# Substitutions in an antibody Fv against a Prevotella DUF3127 protein

The target, a DUF3127 domain-containing protein from Prevotella sp. P2-180: MQVIAKIEKWAQQPDVQTQNGMTSKAQVVLRFPGGRNAEGFVGTVFGAVAGKPLAVGTIVVADVHFATHEYDGKVYQDVNIFDLMPLKSPQQ

The starting Fv: VH: QVQLQQSGPGLVKPSQTLSLTCTVAGGSISASYSFWSWIRQPAGKGLEWIGRIRYSGLARYNPSLKSRVTISVDTSKNQFSLRLSSVTAEDTAVYYCARLVIDFKEYYLGMDVWGKGTTVTVSS VL: AIRMTQSPSSLSASVGDRVTITCQASQDIKNYLNWYQQKPGKAPKLLIYVASNLHTGVPSRFSGSGFGTDFTFTISSLQPEDIATYYCQQLFDYPYTFGQGTKLEIK

The predicted pose of the binder on its target:
Amino acid sequence: MQVIAKIEKWAQQPDVQTQNGMTSKAQVVLRFPGGRNAEGFVGTVFGAVAGKPLAVGTIVVADVHFATHEYDGKVYQDVNIFDLMPLKSPQQ
Amino acid sequence: QVQLQQSGPGLVKPSQTLSLTCTVAGGSISASYSFWSWIRQPAGKGLEWIGRIRYSGLARYNPSLKSRVTISVDTSKNQFSLRLSSVTAEDTAVYYCARLVIDFKEYYLGMDVWGKGTTVTVSS
Amino acid sequence: AIRMTQSPSSLSASVGDRVTITCQASQDIKNYLNWYQQKPGKAPKLLIYVASNLHTGVPSRFSGSGFGTDFTFTISSLQPEDIATYYCQQLFDYPYTFGQGTKLEIK
């Protein structure tokens, strides 16, 4: 789904060791319009998808995929960000 | 099995808009991990990435073409399209559509399905 | 944009030879590099993804390696059907640029 949000925070994580080498990922907190009480969520971004991190405070269009999976009787939420595109306007 | 079916005119006059369509068969354009891409190749030359679109409508373009290119998606028709404005002879190429799949849980990243290509000639 | 430089631009080799093609990125791309084969008049075909993984149905004579800026594609024993142009592509940052290609001929 496509949402408009502000980048509130980046939580950088160490590169993940894989059989093919290291893979970069980051978590981003996105805040919907509505001031400090506005709703927000955490998503995961991989380097191959969104490129380098955008500055905090940037207004973006985010391409978000909300998924669930089950493991050992528990349900988990995955929030995958497939793009963060800064809005190209005078007020970006 | 996903297949990509290209359509559009092969001859375009200078200064006009090139318009191509790619239809996704055997799968959904709304697939979560898919990026619907356009690539071109002038005769005897290398591949140039033009851009890609998500089913959400969110697009990315090569900066070299950004002022002239638009990629769009029509999920109801299972199609995505390329428009390239103000064409010149330098835009003469074979144009490909392709699917890029990105799935980091499966350690997969690939343009695994390509259209057959459309030869586009820009000539008076 | 990230520049991808392939070497050599062309080569000739005999059936059974070990063939090596290199690809160099203008900046660190981790392992986000793919290799494609393109036969004349055909669309490119994915061979290697994420630097070193064989795509489904690709013969085991093809391999890839590398991390960072320097990548290698190898055909361990060249076959007649391997006549093609080979491309690397980085998928680290937009635009997803290709190398200029390496034309491989037999003999």

The site includes a target loop around Asn20, a stretch from Phe46 to Lys52, and strands where acidic Asp63 and Asp83 lie among Val61, His65, Phe82 and Met85. Binder residues are marked heavy or light and numbered sequentially along each chain. All structures and outcomes come from comparing computed models, not from measurement.

## 1. Heavy Arg60Glu

Does this substitution make the Fv a weaker binder?

Prediction: Yes, far weaker. Heavy Arg60, in CDR-H2, forms a salt bridge with target Asp83 and a hydrogen bond to the target Leu84 backbone. The mutant cannot be placed reliably, plausibly because glutamate loses both bonds and sets acid against acid.

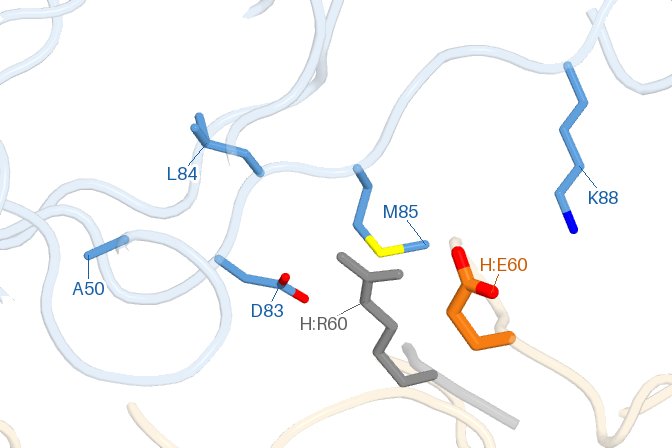
Heavy Arg60Glu near target Asp83 and Leu84, with the old side chain gray, the new one orange and target residues blue. In every panel, a dashed line is a polar contact in that particular model; the description keeps to bonds found in a majority of the models.

## 2. Heavy Phe104Tyr + heavy Tyr107Ser + light Phe92Trp

Would you keep this mutant or drop it?

Prediction: Keep it; binding improves, making it the running best. In CDR-H3, heavy 104 retains target Phe46 and exchanges Val49 for Met22 and Phe82, while heavy 107 moves from target Thr18 to Gly21. In CDR-L3, light Phe92 only grazes target Gly47 and Ala48, whereas the larger tryptophan lies against both, plus Ser24 and Gly51. Any of the three substitutions could contribute.

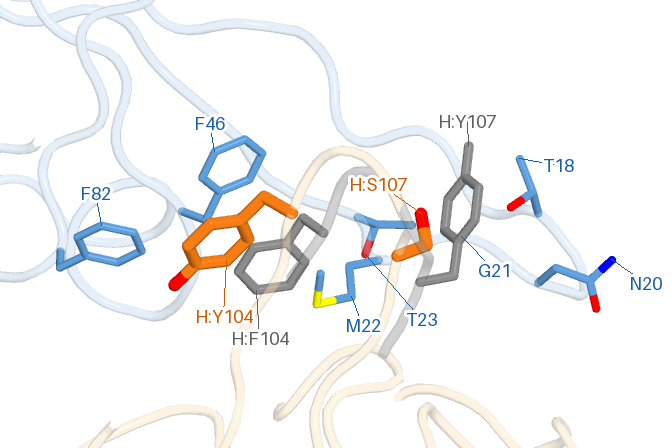
Heavy Phe104Tyr + heavy Tyr107Ser with target Thr18, Gly21, Met22, Phe46 and Phe82.

## 3. Heavy Ser107Tyr

Does this reversal weaken or strengthen the association?

Prediction: It weakens it. Heavy Ser107 sits against target Gly21, and restoring tyrosine leaves the binding mode uncertain. Serine therefore helps in this background, perhaps because a small side chain fits the target loop better.

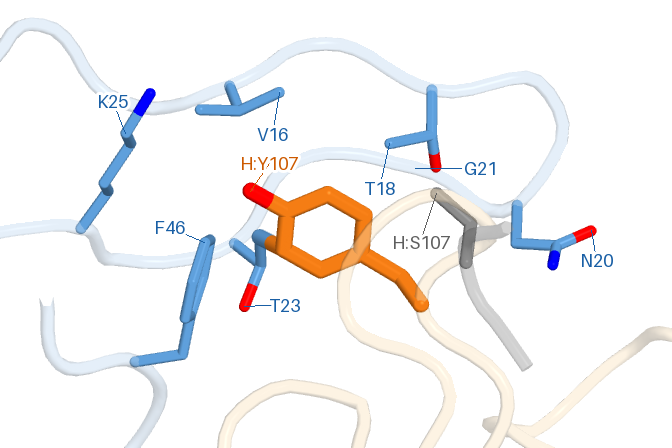
Heavy Ser107Tyr beside target Thr18, Asn20 and Gly21.

## 4. Heavy Arg60Ser + heavy Asp103Gln

Does this mutant bind more tightly than the running best?

Prediction: No; binding is much weaker. Heavy Arg60 engages target Asp83, Leu84 and Met85, while heavy Asp103 in CDR-H3 only brushes target Met22. No dependable complex emerges. Losing arginine is the likelier cause, though the pair is not separated.

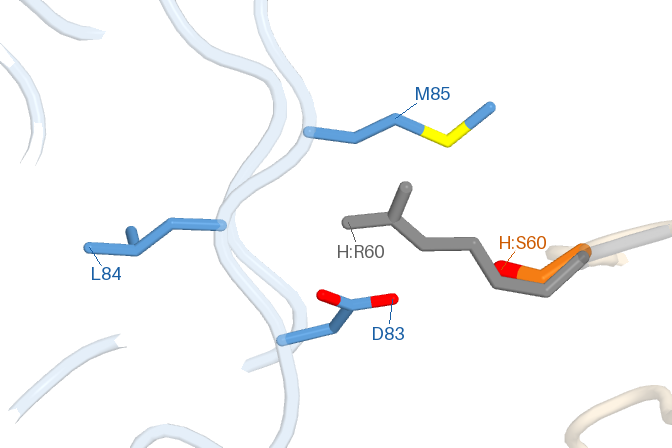
Heavy Arg60Ser, laid onto the earlier design's pose, with target Asp83, Leu84 and Met85.

## 5. Heavy Tyr55Glu + heavy Tyr104Ser + heavy Tyr108Met

Do these substitutions compromise binding?

Prediction: No, they roughly match the running best, which stays. Heavy 55 (CDR-H2) and 108 (CDR-H3) lose only marginal contacts, but heavy Ser104 gives up most of the ring's packing. Light Trp92 and Asp93 gain contacts with target Lys52, including a salt bridge, which may compensate.

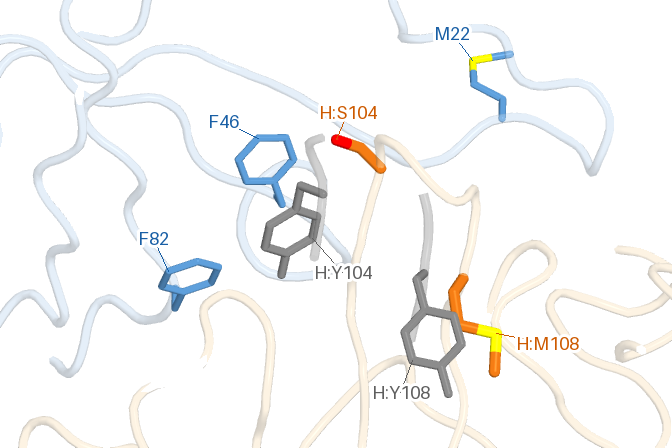
Heavy Tyr104Ser + heavy Tyr108Met with target Met22, Phe46 and Phe82.

## 6. Heavy Phe35Tyr

Does this added hydroxyl make the Fv a weaker binder?

Prediction: No, a far stronger one, and the new running best. Heavy 35, in CDR-H1, actually loosens its contact with target Phe82. The pose shifts, however: heavy Tyr104 leaves target Met22, settles on Gly47 and Ala48, and gains a backbone hydrogen bond to Thr23. Heavy Ser32 and Tyr33 lose contacts with target His65. The benefit seems to come indirectly, from reseating the Fv.

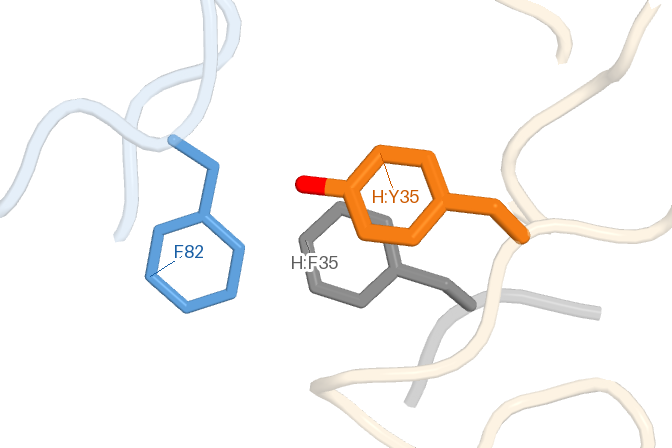
Heavy Phe35Tyr beside target Phe82.

## 7. Light Asn31Arg

Would you keep this mutant or drop it?

Prediction: Either way; binding hardly shifts, and the running best stays. Light Asn31 in CDR-L1 has no consistent partner, while arginine reaches target Gly21 and hydrogen-bonds to the backbone of Asn20 and Met22. The cost of ordering a long, charged side chain may cancel the gain.

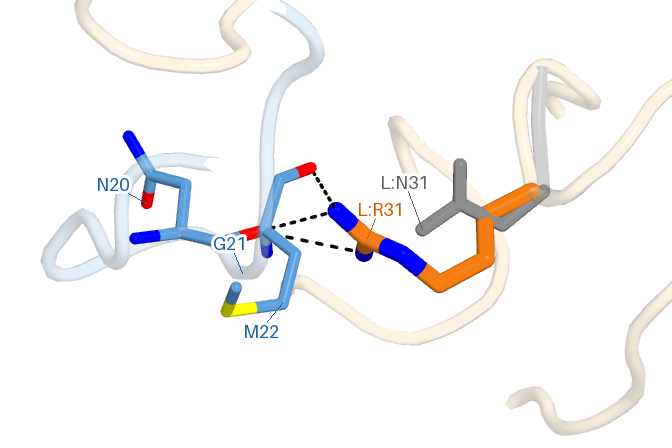
Light Asn31Arg with target Asn20, Gly21 and Met22.

## 8. Light Val50Ala

Does this substitution weaken or strengthen the association?

Prediction: It weakens it greatly. In CDR-L2, alanine makes fuller contact with target Asn20 than valine does, but heavy Tyr104 comes away from target Gly47 and Ala48. Valine may help brace CDR-H3.

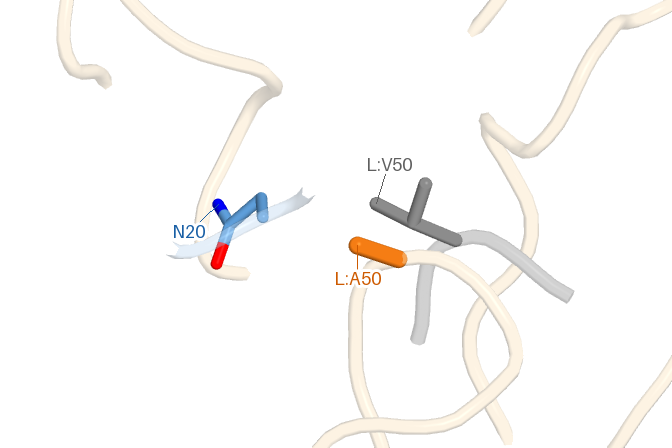
Light Val50Ala beside target Asn20.

## 9. Heavy Lys105His + light Asp93Trp + light Tyr94Arg

Does this mutant bind more tightly than the running best?

Prediction: No; binding is far weaker. Heavy Lys105 (CDR-H3) rests on target Phe46. In CDR-L3, light Asp93 pairs with target Lys52, and light Tyr94 skims target Asp83. The mutant has no trustworthy placement. Removing the charge pair could matter, but no single substitution can be blamed.

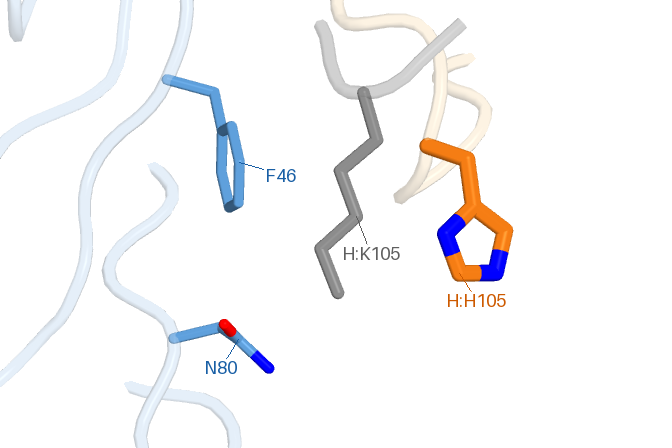
Heavy Lys105His with target Phe46 and Asn80.

## 10. Heavy Glu106Asn + light Tyr49Ser

Does this pair compromise binding?

Prediction: Yes, severely. Heavy 106 in CDR-H3 keeps its backbone hydrogen bond to target Asn20 but loses the one to Thr18. Light Tyr49, a framework residue, packs and hydrogen-bonds with target Asn20, which serine seems too short to reach. Heavy Tyr104 also loses target Thr23, Gly47 and Ala48, suggesting a wider disturbance.

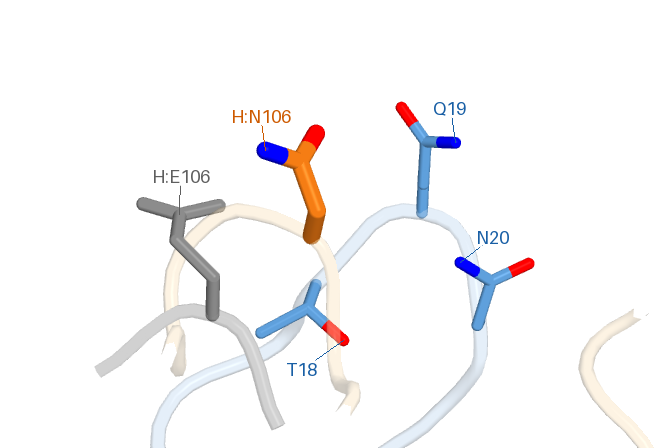
Heavy Glu106Asn with target Thr18, Gln19 and Asn20.

## 11. Heavy Ser32Met + light Asn53Ser

Do these substitutions make the Fv a weaker binder?

Prediction: No, a stronger one, and both carry forward. In CDR-H1, heavy Ser32 scarcely reaches target His65 and Phe82, whereas methionine lies against both rings, as suits a flexible, nonpolar side chain. In CDR-L2, light Ser53 still hydrogen-bonds with target Asn20, with less packing. Heavy Ser56 also gains a hydrogen bond to target Asp63. The credit belongs to the pair.

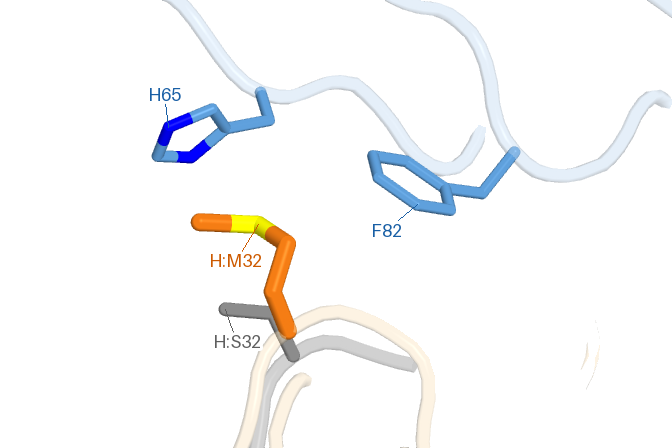
Heavy Ser32Met with target His65 and Phe82.

## 12. Heavy Leu58Ala

Would you keep this mutant or drop it?

Prediction: Drop it; binding suffers badly. Heavy Leu58 in CDR-H2 spans target Gln2, Val61, Asp63, Asp83 and Met85. Alanine loses Val61 and Asp83 from that patch, probably leaving it underfilled.

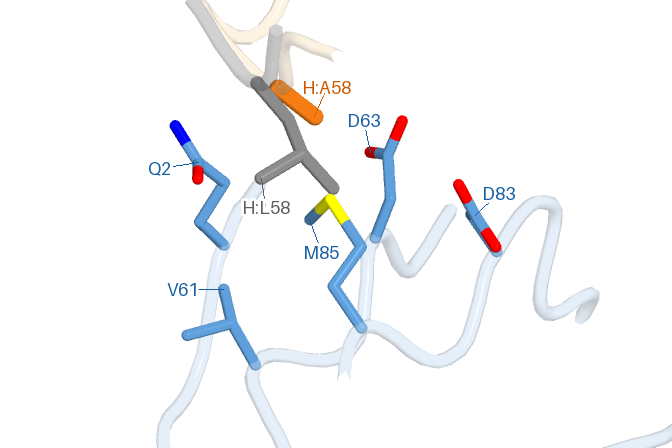
Heavy Leu58Ala with target Gln2, Val61, Asp63, Asp83 and Met85.

## 13. Heavy Tyr33Ile + heavy Tyr108Arg + light Asn31Arg

Does this mutant weaken or strengthen the association?

Prediction: It weakens it. Heavy Tyr33 in CDR-H1 rests against target Phe82, which isoleucine only grazes. Heavy 108 has no stable contact before or after, and light Arg31 gains a hydrogen bond to the target Met22 backbone. Lost aromatic packing is a plausible cause, though not isolated here.

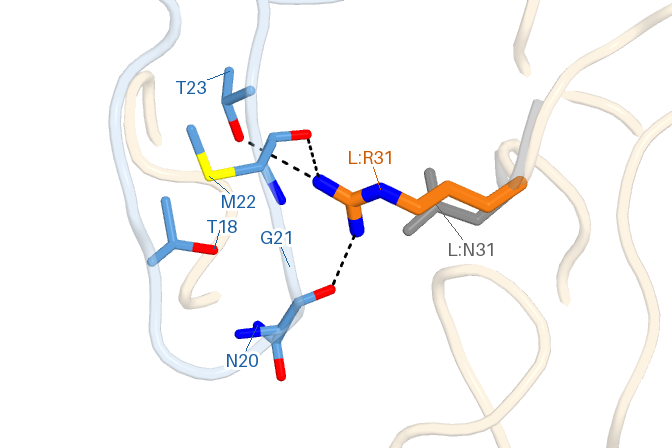
Light Asn31Arg near target Asn20, Gly21 and Met22.

## 14. Light Asp93Glu

Does this mutant bind more tightly than the running best?

Prediction: No; binding is much weaker. Glutamate preserves the salt bridge to target Lys52 but not the packing, and light Trp92 loses its backbone hydrogen bond to that lysine. Length apparently matters as well as charge.

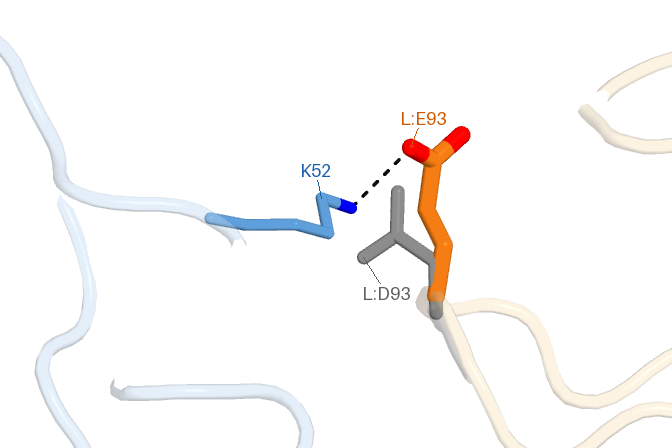
Light Asp93Glu beside target Lys52.

## 15. Heavy Tyr35Ser

Does this substitution compromise binding?

Prediction: Yes, greatly. Heavy Tyr35 hardly meets target Phe82, yet with serine no convincing complex forms. Direct contacts do not explain this. Since tyrosine also outperforms phenylalanine, ring and hydroxyl may together support the surrounding loops.

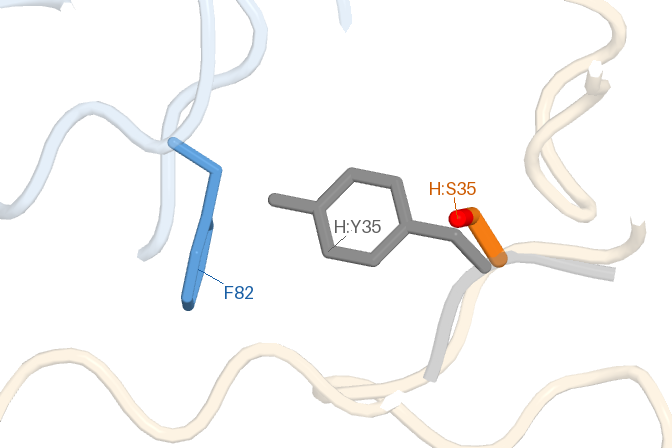
Heavy Tyr35Ser beside target Phe82.

## 16. Heavy Tyr33Ile + light Asn31Arg

Does this pair make the Fv a weaker binder?

Prediction: Yes, far weaker. Neither new side chain holds a target contact. Heavy Ser56 also loses its bond to target Asp63, and light Tyr32 leaves target Ala48. The milder loss in mutant 13 suggests that heavy Tyr108Arg cushions this pair, for reasons the contacts do not reveal.

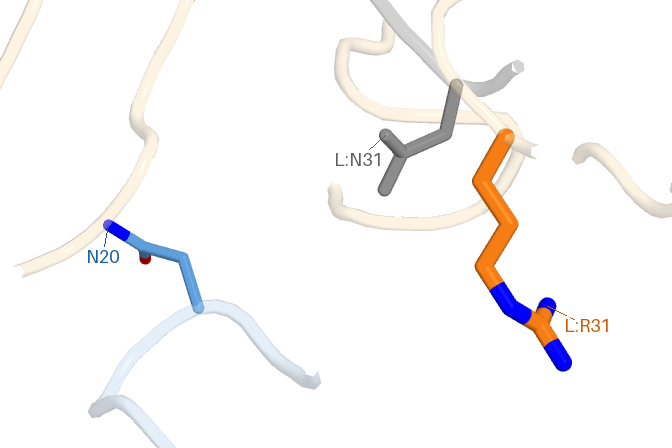
Light Asn31Arg beside target Asn20.

## 17. Heavy Tyr55Leu + heavy Arg60Tyr + heavy Lys105Leu

Would you keep this mutant or drop it?

Prediction: Drop it; binding falls sharply. Heavy Tyr55 brushes target His65, heavy Lys105 lies on target Phe46, and heavy Arg60 pairs with target Asp83. The mutant's placement is unresolved, as with every replacement of heavy Arg60, which points to the salt bridge without clearing the other substitutions.

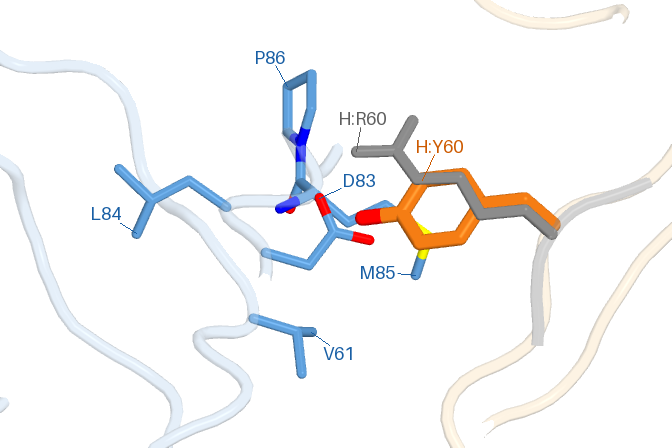
Heavy Arg60Tyr, laid onto the earlier design's pose, with target Asp83, Leu84 and Met85.

## 18. Heavy Tyr33Ile

Does this substitution alone weaken or strengthen the association?

Prediction: It weakens it greatly. Without the ring that meets target Phe82, the Fv cannot be docked with confidence. This substitution could thus account for the losses in mutants 13 and 16; branched isoleucine seems a poor stand-in for a flat aromatic.

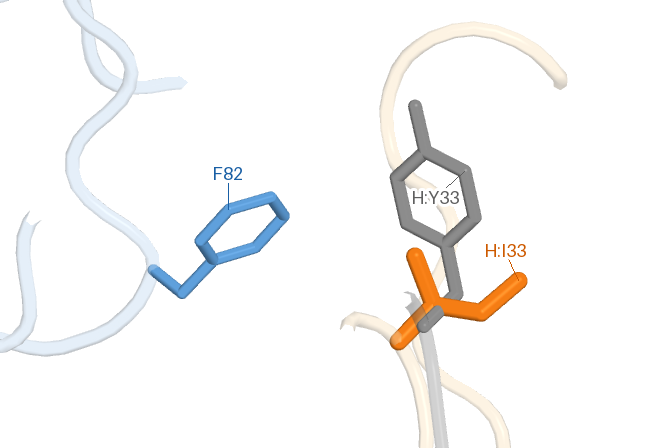
Heavy Tyr33Ile beside target Phe82.

## What the target wants

The overall best is mutant 11, predicted to bind far better than the start, with a confidently modelled interface. It carries heavy Ser32Met + Phe35Tyr + Phe104Tyr + Tyr107Ser and light Asn53Ser + Phe92Trp.

Its sequence: VH: QVQLQQSGPGLVKPSQTLSLTCTVAGGSISAMYSYWSWIRQPAGKGLEWIGRIRYSGLARYNPSLKSRVTISVDTSKNQFSLRLSSVTAEDTAVYYCARLVIDYKESYLGMDVWGKGTTVTVSS VL: AIRMTQSPSSLSASVGDRVTITCQASQDIKNYLNWYQQKPGKAPKLLIYVASSLHTGVPSRFSGSGFGTDFTFTISSLQPEDIATYYCQQLWDYPYTFGQGTKLEIK

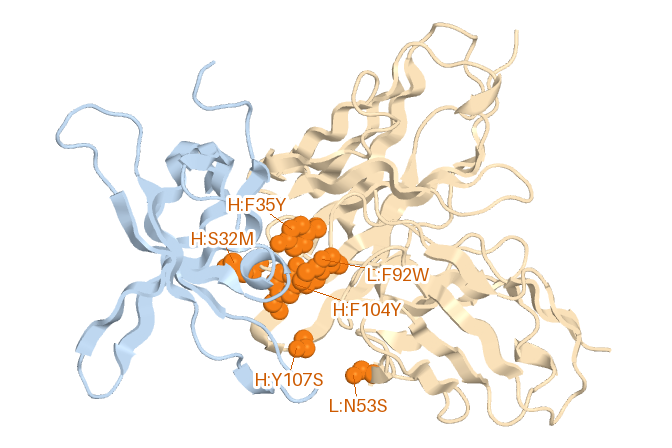
The final complex, with the target pale blue, the binder pale orange and side chains that differ from the start as orange spheres.

Along the target's strands, the predictions favor arginine at heavy 60 for Asp83, leucine at heavy 58 over Val61 and Met85, and tyrosine at heavy 33 against Phe82. Heavy Arg52 and Arg54 add salt bridges to target Asp83 and Asp63, but are untested. Tyrosine at heavy 35 gives the largest predicted gain despite little direct contact.

At the target's Asn20 loop, they favor small serine at heavy 107 and retaining light Val50. Target Lys52 is better served by aspartate than glutamate at light 93. Heavy Met32, heavy Tyr104, light Ser53 and light Trp92 are favored only as parts of combinations.

The predictions argue against removing the charge at heavy 60, shrinking heavy 33, 35 or 58 or light 50, lengthening light 93, or combining heavy Glu106Asn + light Tyr49Ser. Extra hydrogen bonds, as from light Arg31, need not improve predicted binding.